Swaps in a minibinder against an ABC transporter permease

The target was an ABC transporter permease from Alphaproteobacteria, possibly a single domain of it.

Target sequence: MAYPIEPDPALAAEFKKTPLGHHSPALQRLLRIFRTLPVAGKHALLRVDHQRRWVLVQFNGRKGEPLTIHRDHVFTDWNEAEWAVFKLRWKAYFGSDVPEALR

Starting binder sequence: SRKMYLIYIDPSPDELKDFAIQVVRQLKGNVVIFYDYEGDDVELKFYIDENGNVDHGKIISDNPETLKKLSAVFKEIERELKK

Predicted complex (target, then binder):
């Protein structure tokens, strides 16, 4: 049986420091869990090639409904964009925000 | 027009077909979907022609078993997009 992973704040701190870098096995396990979250309501990033713009998007759980493009949540730094998505997935999975010191 | 859209999300295998079709149709451009299949990185690429119709797709993974397992769903996606 697989154990549910605990909301270890050290994992959030690790991700914030290097969102796109090498990740510890424990963080890799958490990220795999986030990747398997149900599509309904799941946050992701949309990038247009040749632009330094990442836009927050969110999937609707209804078949045929378009994805929501949050045009007011635009990032010009990929690390910041990935951190924003991580925080949203963290809250969706654990039910609480990442620690305030990391927000 | 000829923009390339990149999207990073991992629907479950059961949701992959409808998700991919929805995304490609909604974005109306070339699309790369970065997909994690059981720890294997997969790219689903779809290219449009000058009229905006899907011309072809590719599935890319370093793991031949992953390609084999996903081939049927990829063919279904490509078939639906070319209707």
């Amino acid at each position: 049986m697989a154990y549910p992973i605990e909301p270890d704040p050290a994992l959030a701190a690790e991700f914030k420091k290097t969102p796109l870098g090498h990740h510890s096995p424990a963080l890799q396990r958490l990220l795999r869990i986030f990747r398997t979250l149900p599509v309904a309501g799941k946050h992701a990033l949309l990038r247009v090639d040749h632009q330094r713009r990442w836009v927050l998007v969110q999937f609707n759980g209804r078949k045929g409904e378009p994805l929501t493009i949050h045009r007011d949540h635009v990032f010009t730094d990929w690390n910041e964009a990935e951190w924003a998505v991580f925080k949203l997935r963290w809250k969706a999975y654990f039910g609480s925000d990442v620690p305030e010191a990391l927000r | 027009s000829r923009k390339m859209y990149l999207i990073y999300i991992d629907p479950s295998p059961d949701e992959l077909k409808d998700f991919a079709i929805q995304v490609v149709r909604q974005l109306k451009g070339n699309v790369v979907i970065f997909y994690d299949y059981e720890g294997d990185d997969v790219e689903l690429k779809f290219y449009i022609d000058e009229n905006g119709n899907v011309d072809h797709g590719k599935i890319i993974s370093d793991n031949p078993e992953t390609l084999k397992k996903l081939s049927a769903v990829f063919k279904e996606i490509e078939r639906e997009l070319k209707k």

All structures and binding effects described here were predicted by computation, and none is an experimental result.

The first variant, Tyr8Phe + Ile9Ser, was predicted to be strongly deleterious. In the binder's first strand, Tyr8 had lightly touched target Ala44, Leu45 and Trp78, and Ile9 had grazed target Ala44 and Phe59. The variant gave no reliable bound structure, so the loss could not be traced to either swap. The starting design remained the template, the running best on which each variant was built and judged.

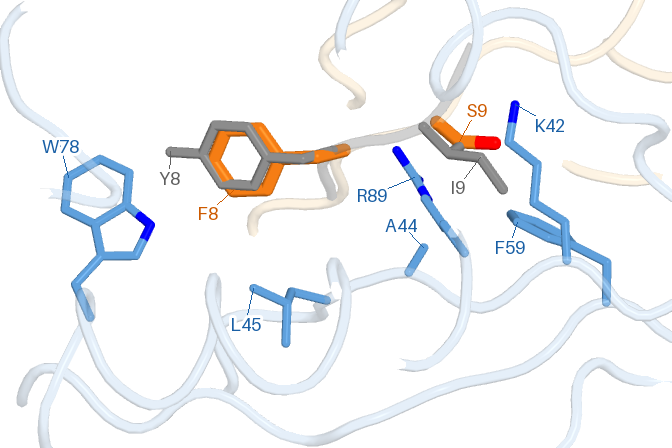
Tyr8Phe + Ile9Ser near target Ala44, Leu45, Phe59 and Trp78, with old side chains in gray, new ones in orange and target residues in blue. Throughout, dashed lines are the polar contacts of just the one model drawn; the text goes by what most predictions agree on, which may be fewer bonds.

With Leu6Gln, computed binding went up. Binder Leu6, in the same strand, had made a backbone hydrogen bond with target Arg47 and packed against Asp49. Glutamine kept that bond, packed against target Arg47 and His50, and added a hydrogen bond to the His50 backbone. A long polar side chain plausibly suited this charged stretch better than leucine did. The variant became the template.

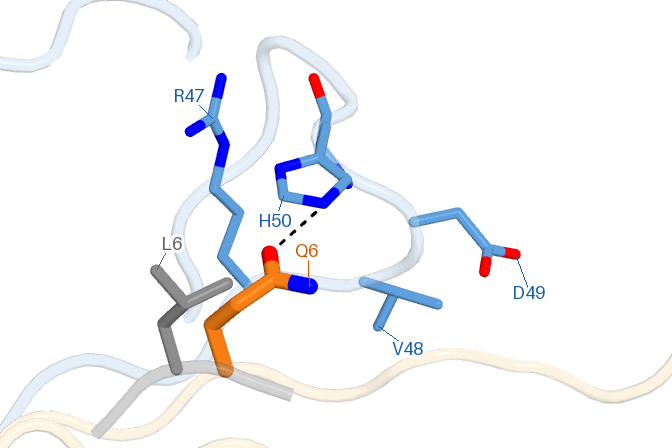
Leu6Gln beside target Arg47, Val48, Asp49 and His50.

Met4Thr + Pro13Ile brought a predicted gain. Binder Thr4 made the same backbone hydrogen bonds with target Asp49 as methionine had, and position 13, in the binder's first helix, had no lasting target contact before or after. Threonine generally favors strands, but the contacts did not explain the gain, and neither swap could be credited alone. Both were carried forward.

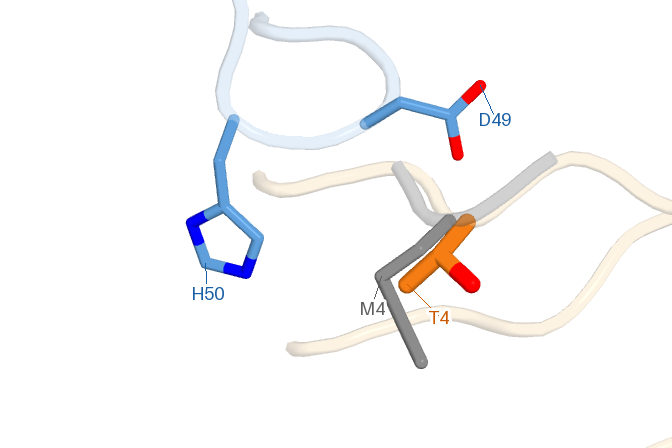
Met4Thr next to target Asp49 and His50.

Ile7Thr caused a large predicted loss. Binder Ile7 had packed against target Leu46, whereas threonine hydrogen-bonded to the backbone of target Leu45. Its neighbors were disturbed too: binder Tyr8 lost its backbone pairing and packing with Leu45, and binder Gln6 lost its bond to target His50. A small polar group facing a hydrophobic surface seemed to unsettle the strand pairing, and the swap was dropped.

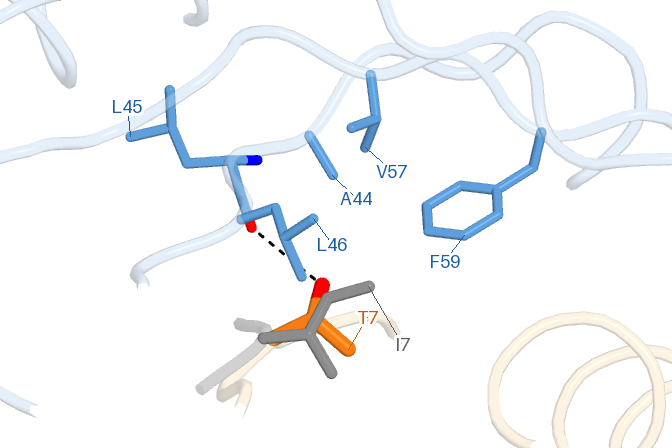
Ile7Thr among target Ala44, Leu45, Leu46, Val57 and Phe59.

Thr4Tyr was predicted to be neutral. The backbone bonds to target Asp49 persisted and the ring added packing on target His50, but binder Gln6 lost its bond to His50 and binder Lys3 its packing on target Val48. These changes may have cancelled out. The template kept threonine.

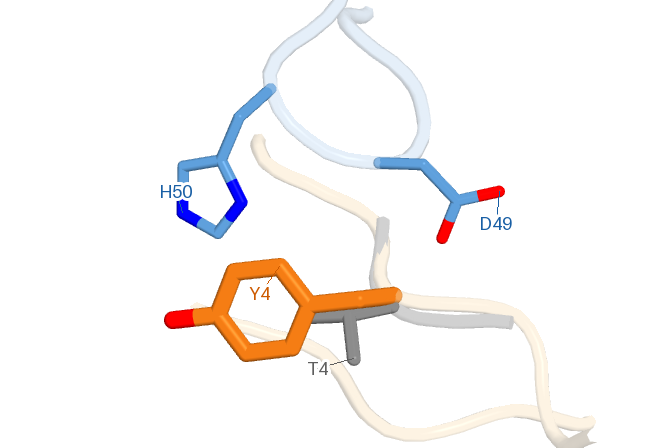
Thr4Tyr with target Asp49 and His50.

Computed binding went down with Gln26Ile. Binder Gln26, in the first helix, had packed on target Pro66 and Leu67 and hydrogen-bonded to the Leu67 backbone. Isoleucine preserved the packing but had no polar group to offer this loop, a likely reason for the loss. Gln26 stayed.

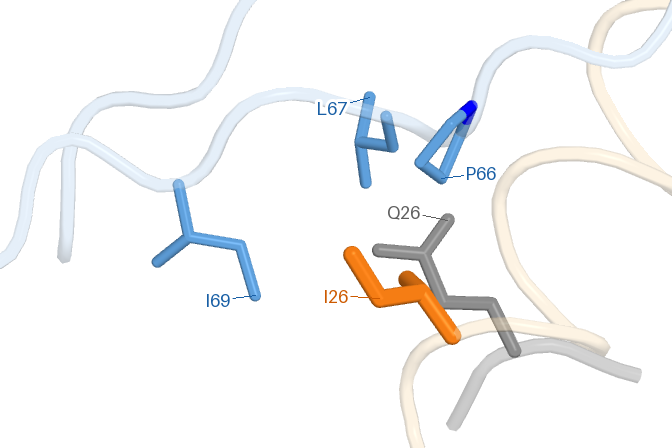
Gln26Ile against target Pro66, Leu67 and Ile69.

The Gln22Tyr + Asp36Glu variant was predicted to bind worse. On the binder's first helix, Gln22 had hydrogen-bonded to the backbone of target Glu65; tyrosine did so too, packed on Glu65, and reached the backbones of target Asn60 and Leu67. In the binder's second strand, Glu36 kept the salt bridge that aspartate had made with target Arg35, but not the packing. Binder Ile7 gained packing on target Phe59, while binder Glu15 lost it on target Val39. Added hydrogen bonds did not ensure a better outcome, and neither swap could be singled out or was kept.

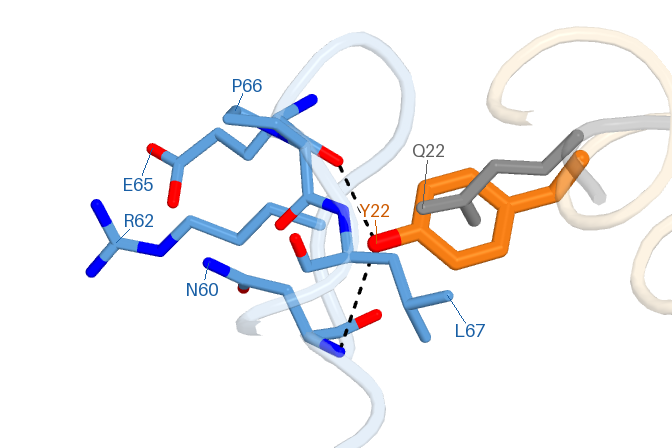
Gln22Tyr near target Asn60, Glu65, Pro66 and Leu67.

Phe19Met produced a large predicted gain. Both side chains packed from the binder's first helix against target Val39 and Phe59, so the contact partners did not account for the difference. Methionine may simply have fitted this hydrophobic patch more comfortably than a rigid ring. This variant became the template.

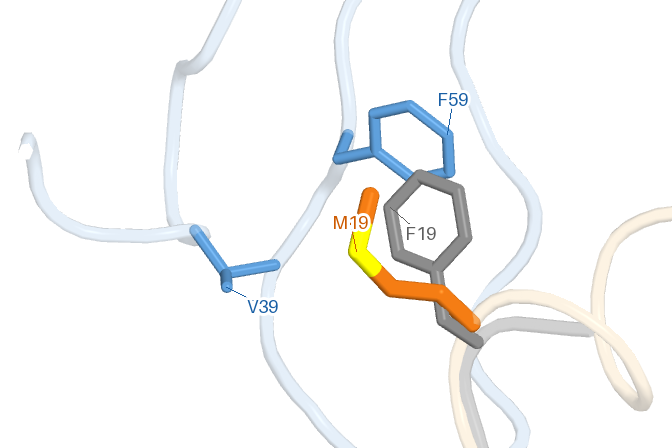
Phe19Met with target Val39 and Phe59.

Gln6Met + Met19Ile left computed binding about the same. Binder Met6 retained the backbone bond to target Arg47 and traded the hydrogen bond to His50 for broader packing, from Arg47 through His50. Binder Ile19 still packed on target Val39 and Phe59. Both positions appeared to accept an aliphatic alternative, although opposing effects could have been hidden. The template was unchanged.

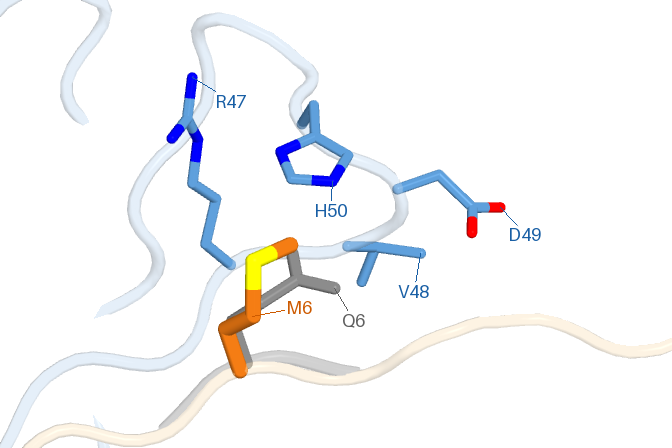
Gln6Met alongside target Arg47, Val48, Asp49 and His50.

Gln22Glu was also predicted to be neutral. Binder position 22 gave up its hydrogen bond to the target Glu65 backbone and only brushed target Phe59 and the nearby loop. That bond apparently contributed little. The swap was not adopted.

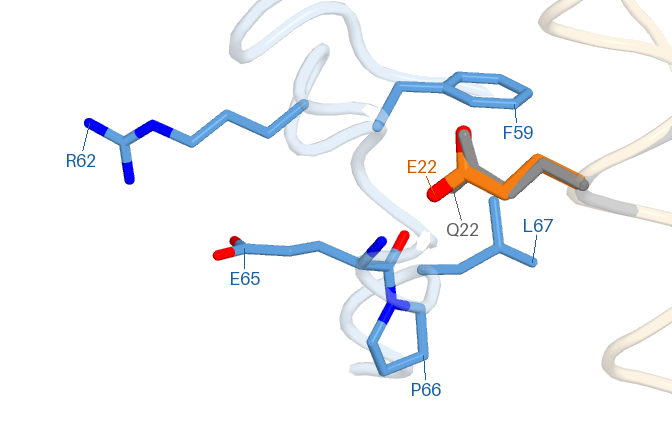
Gln22Glu near target Phe59, Arg62, Glu65, Pro66 and Leu67.

Ile7Val gave a predicted loss. In this template, binder Ile7 lightly touched target Leu45, Leu46, Val57, Phe59 and Leu67, while the shorter valine reached only Leu45 and Leu46. Binder Tyr8 and Gln22 gained packing on target Trp54 and Phe59, respectively, but binder Asp10 lost a salt bridge with target Lys42. Either the shorter reach or the lost bridge could have mattered. Isoleucine was retained.

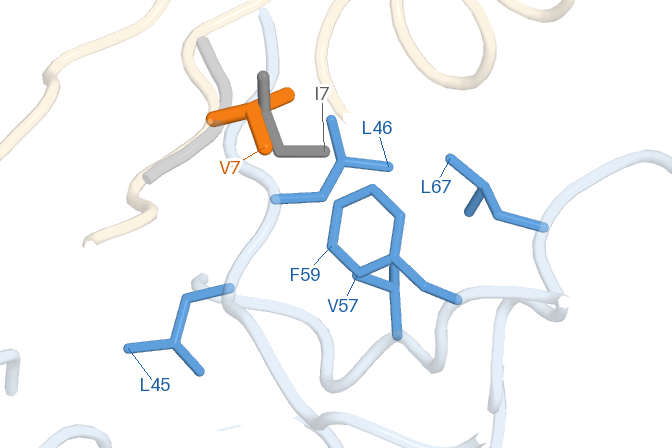
Ile7Val facing target Leu45, Leu46, Val57, Phe59 and Leu67.

Tyr8Phe + Gln26Asn was predicted to be deleterious. Binder Tyr8 had paired with the target Leu45 backbone and packed on Leu45 and Trp78, but phenylalanine only grazed Ala44 and Leu45. Binder Asn26 kept the hydrogen bond to target Leu67, with its packing shifted from Pro66 and Leu67 to Pro66 and Ile69. Binder Gln22 moved its hydrogen bond from target Glu65 to Asn60. The weakened strand pairing was a plausible cause, though not an isolated one, and both swaps were dropped.

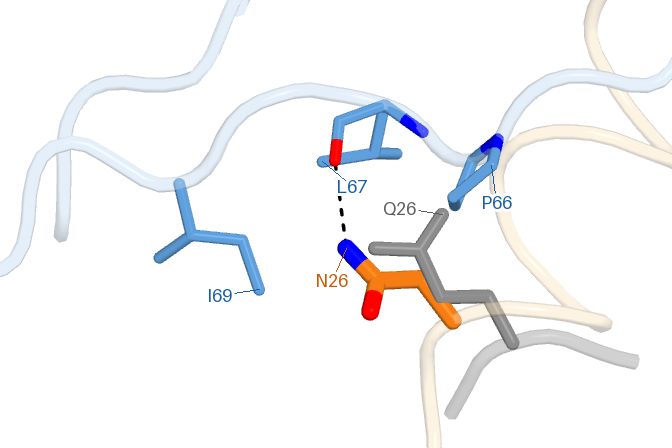
Gln26Asn beside target Pro66, Leu67 and Ile69.

Gln26Met lowered computed binding. Methionine packed on target Pro66, Leu67 and additionally Ile69, but could not make glutamine's bond to the Leu67 backbone. Binder Gln22 again switched from target Glu65 to Asn60, and binder Asp10 gained a salt bridge with target Arg35. As with isoleucine, hydrophobic contact seemed a poor substitute for the amide, so Gln26 remained.

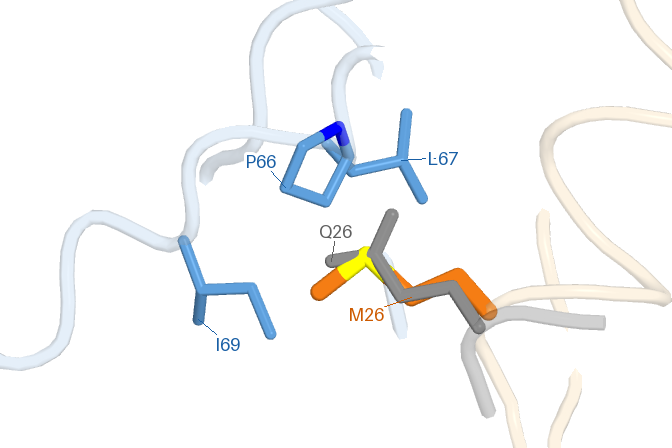
Gln26Met against target Pro66, Leu67 and Ile69.

For Gln6Asn + Gln26Asn, the predicted loss was large. Binder Asn6 hydrogen-bonded to the backbones of target Arg47 and Asp49 but no longer reached His50. Binder Asn26 retained glutamine's contacts with target Pro66 and Leu67, though binder Gln22 once more shifted toward target Asn60. Binder Tyr8 lost its pairing and packing with target Leu45. Shorter amides may have pulled the binder out of position to satisfy their bonds, but their separate effects were unknown. Neither was kept.

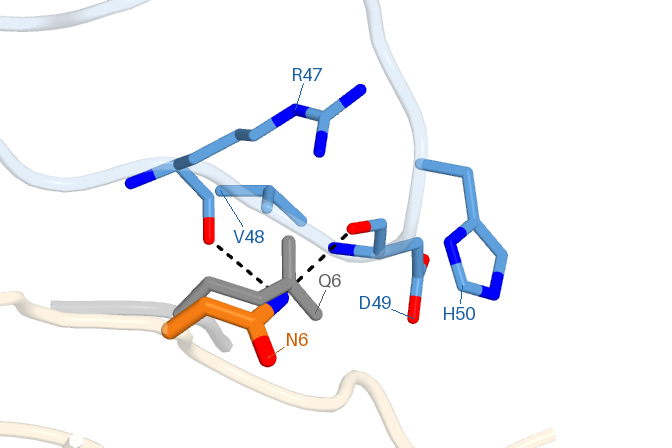
Gln6Asn beside target Arg47, Val48, Asp49 and His50.

Glu15Gln + Gln22Glu was predicted to be beneficial. Binder Glu15, in the first helix, had only packed on target Val39; glutamine kept this and added hydrogen bonds to the target Leu37 backbone and to Lys42. Binder Glu22 made only faint contact with target Glu65. Binder Ile7 gained packing on target Ala44 and Leu46, and binder Tyr8 on target Trp54, while binder Asp10 lost its Lys42 salt bridge. Since Gln22Glu alone had been neutral on this template, Glu15Gln was the likely source, perhaps because an amide can donate hydrogen bonds as well as accept them. Both swaps entered the template.

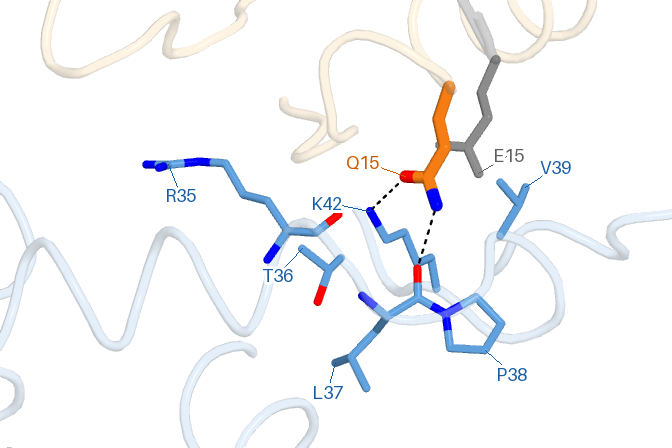
Glu15Gln near target Leu37, Pro38, Val39 and Lys42.

The Ile7Tyr variant was predicted to bind worse. Binder Ile7 had packed on target Ala44 and Leu46, whereas tyrosine left Ala44 and lay against Leu46, Val57 and Leu67. Binder Asp36 also lost its packing on target Arg35. The ring was perhaps too bulky for this site, and the swap was discarded.

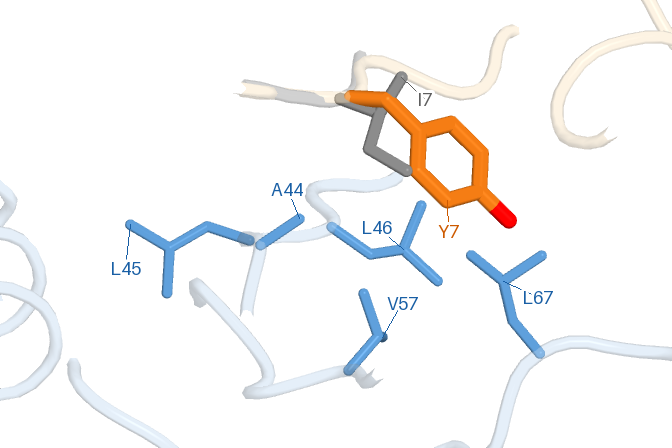
Ile7Tyr among target Ala44, Leu45, Leu46, Val57 and Leu67.

Ile7Val, repeated on the newer template, was predicted to be neutral. Valine only skimmed target Leu45 and Leu46, giving up isoleucine's packing on Ala44 and Leu46. Its earlier cost therefore seemed to depend on the surrounding design, and reduced packing alone could not explain it. Ile7 stayed.

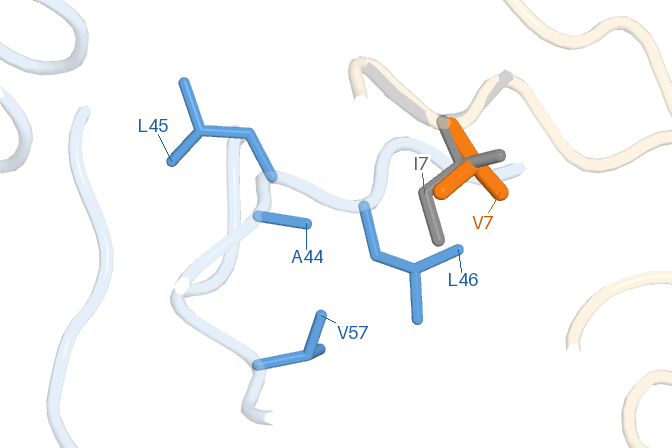
Ile7Val facing target Ala44, Leu45, Leu46 and Val57.

Ser61Thr made no appreciable difference to computed binding. Neither side chain at this binder loop position held a contact with the target, consistent with the outcome. The template kept serine.

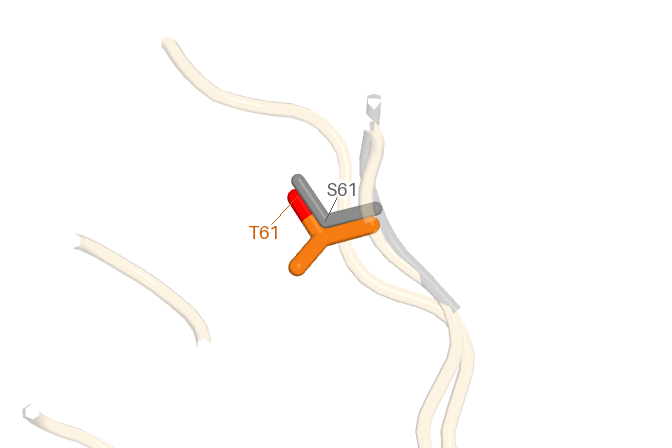
Ser61Thr, with no target residue close enough to be drawn.

Asp18Glu was predicted to be neutral. Binder Asp18, in the first helix, had no persistent target contact, and the longer glutamate reached target Val39. Meanwhile, binder Gln26 lost a hydrogen bond to the target Glu65 backbone, possibly offsetting that packing. The swap was not carried forward.

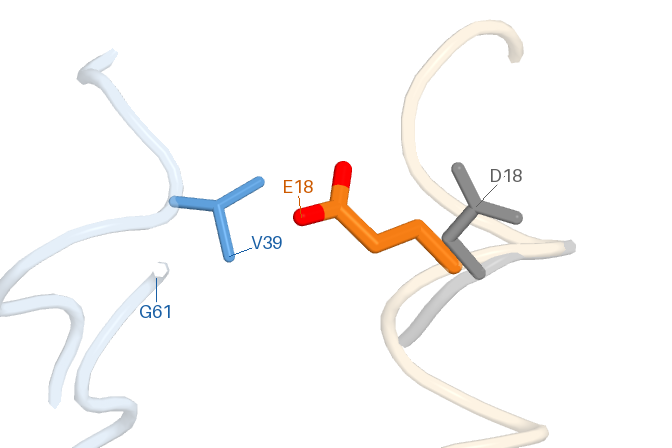
Asp18Glu near target Val39 and Gly61.

The best design overall carried Met4Thr + Leu6Gln + Pro13Ile + Glu15Gln + Phe19Met + Gln22Glu. It was predicted to bind far better than the starting design, with a confidently modelled interface.

Final binder sequence: SRKTYQIYIDPSIDQLKDMAIEVVRQLKGNVVIFYDYEGDDVELKFYIDENGNVDHGKIISDNPETLKKLSAVFKEIERELKK

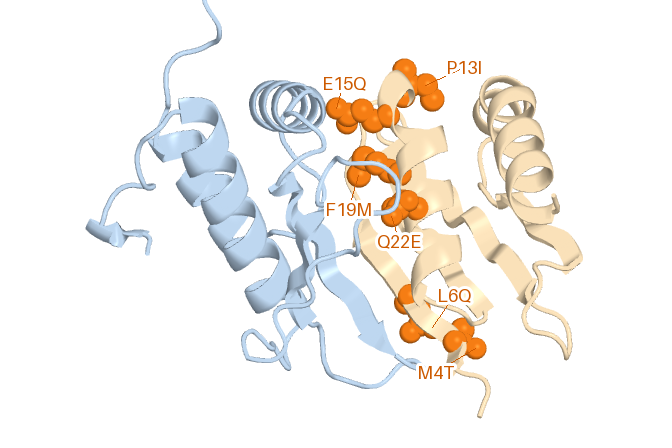
The final complex, with the target in pale blue, the binder in pale orange and side chains that differ from the start as orange spheres.

The predictions favored a binder strand paired along the target, with binder positions 4, 6 and 8 bonded to the backbones of target Asp49, Arg47 and Leu45. Position 4 tolerated different side chains. Position 6 favored a long one that reached target His50, preferably glutamine, and position 7 a medium-sized aliphatic one, most reliably isoleucine, against target Ala44 and Leu46. Binder Tyr8 packed on target Leu45, Trp54 and Trp78. Binder Asp10 and Asp36 formed salt bridges with target Arg89 and Arg35, though their value was never tested alone.

On the binder helix, the predictions favored glutamine at 15 for target Leu37 and Lys42, a nonaromatic hydrophobic residue such as methionine at 19 for target Val39 and Phe59, and glutamine at 26 for the target loop at Pro66 and Leu67. They disfavored threonine or tyrosine at 7 and hydrophobic replacements at 26. Phenylalanine at 8, asparagine at 6 or 26, and tyrosine at 22 appeared only in paired swaps with predicted losses, so the case against each was less certain.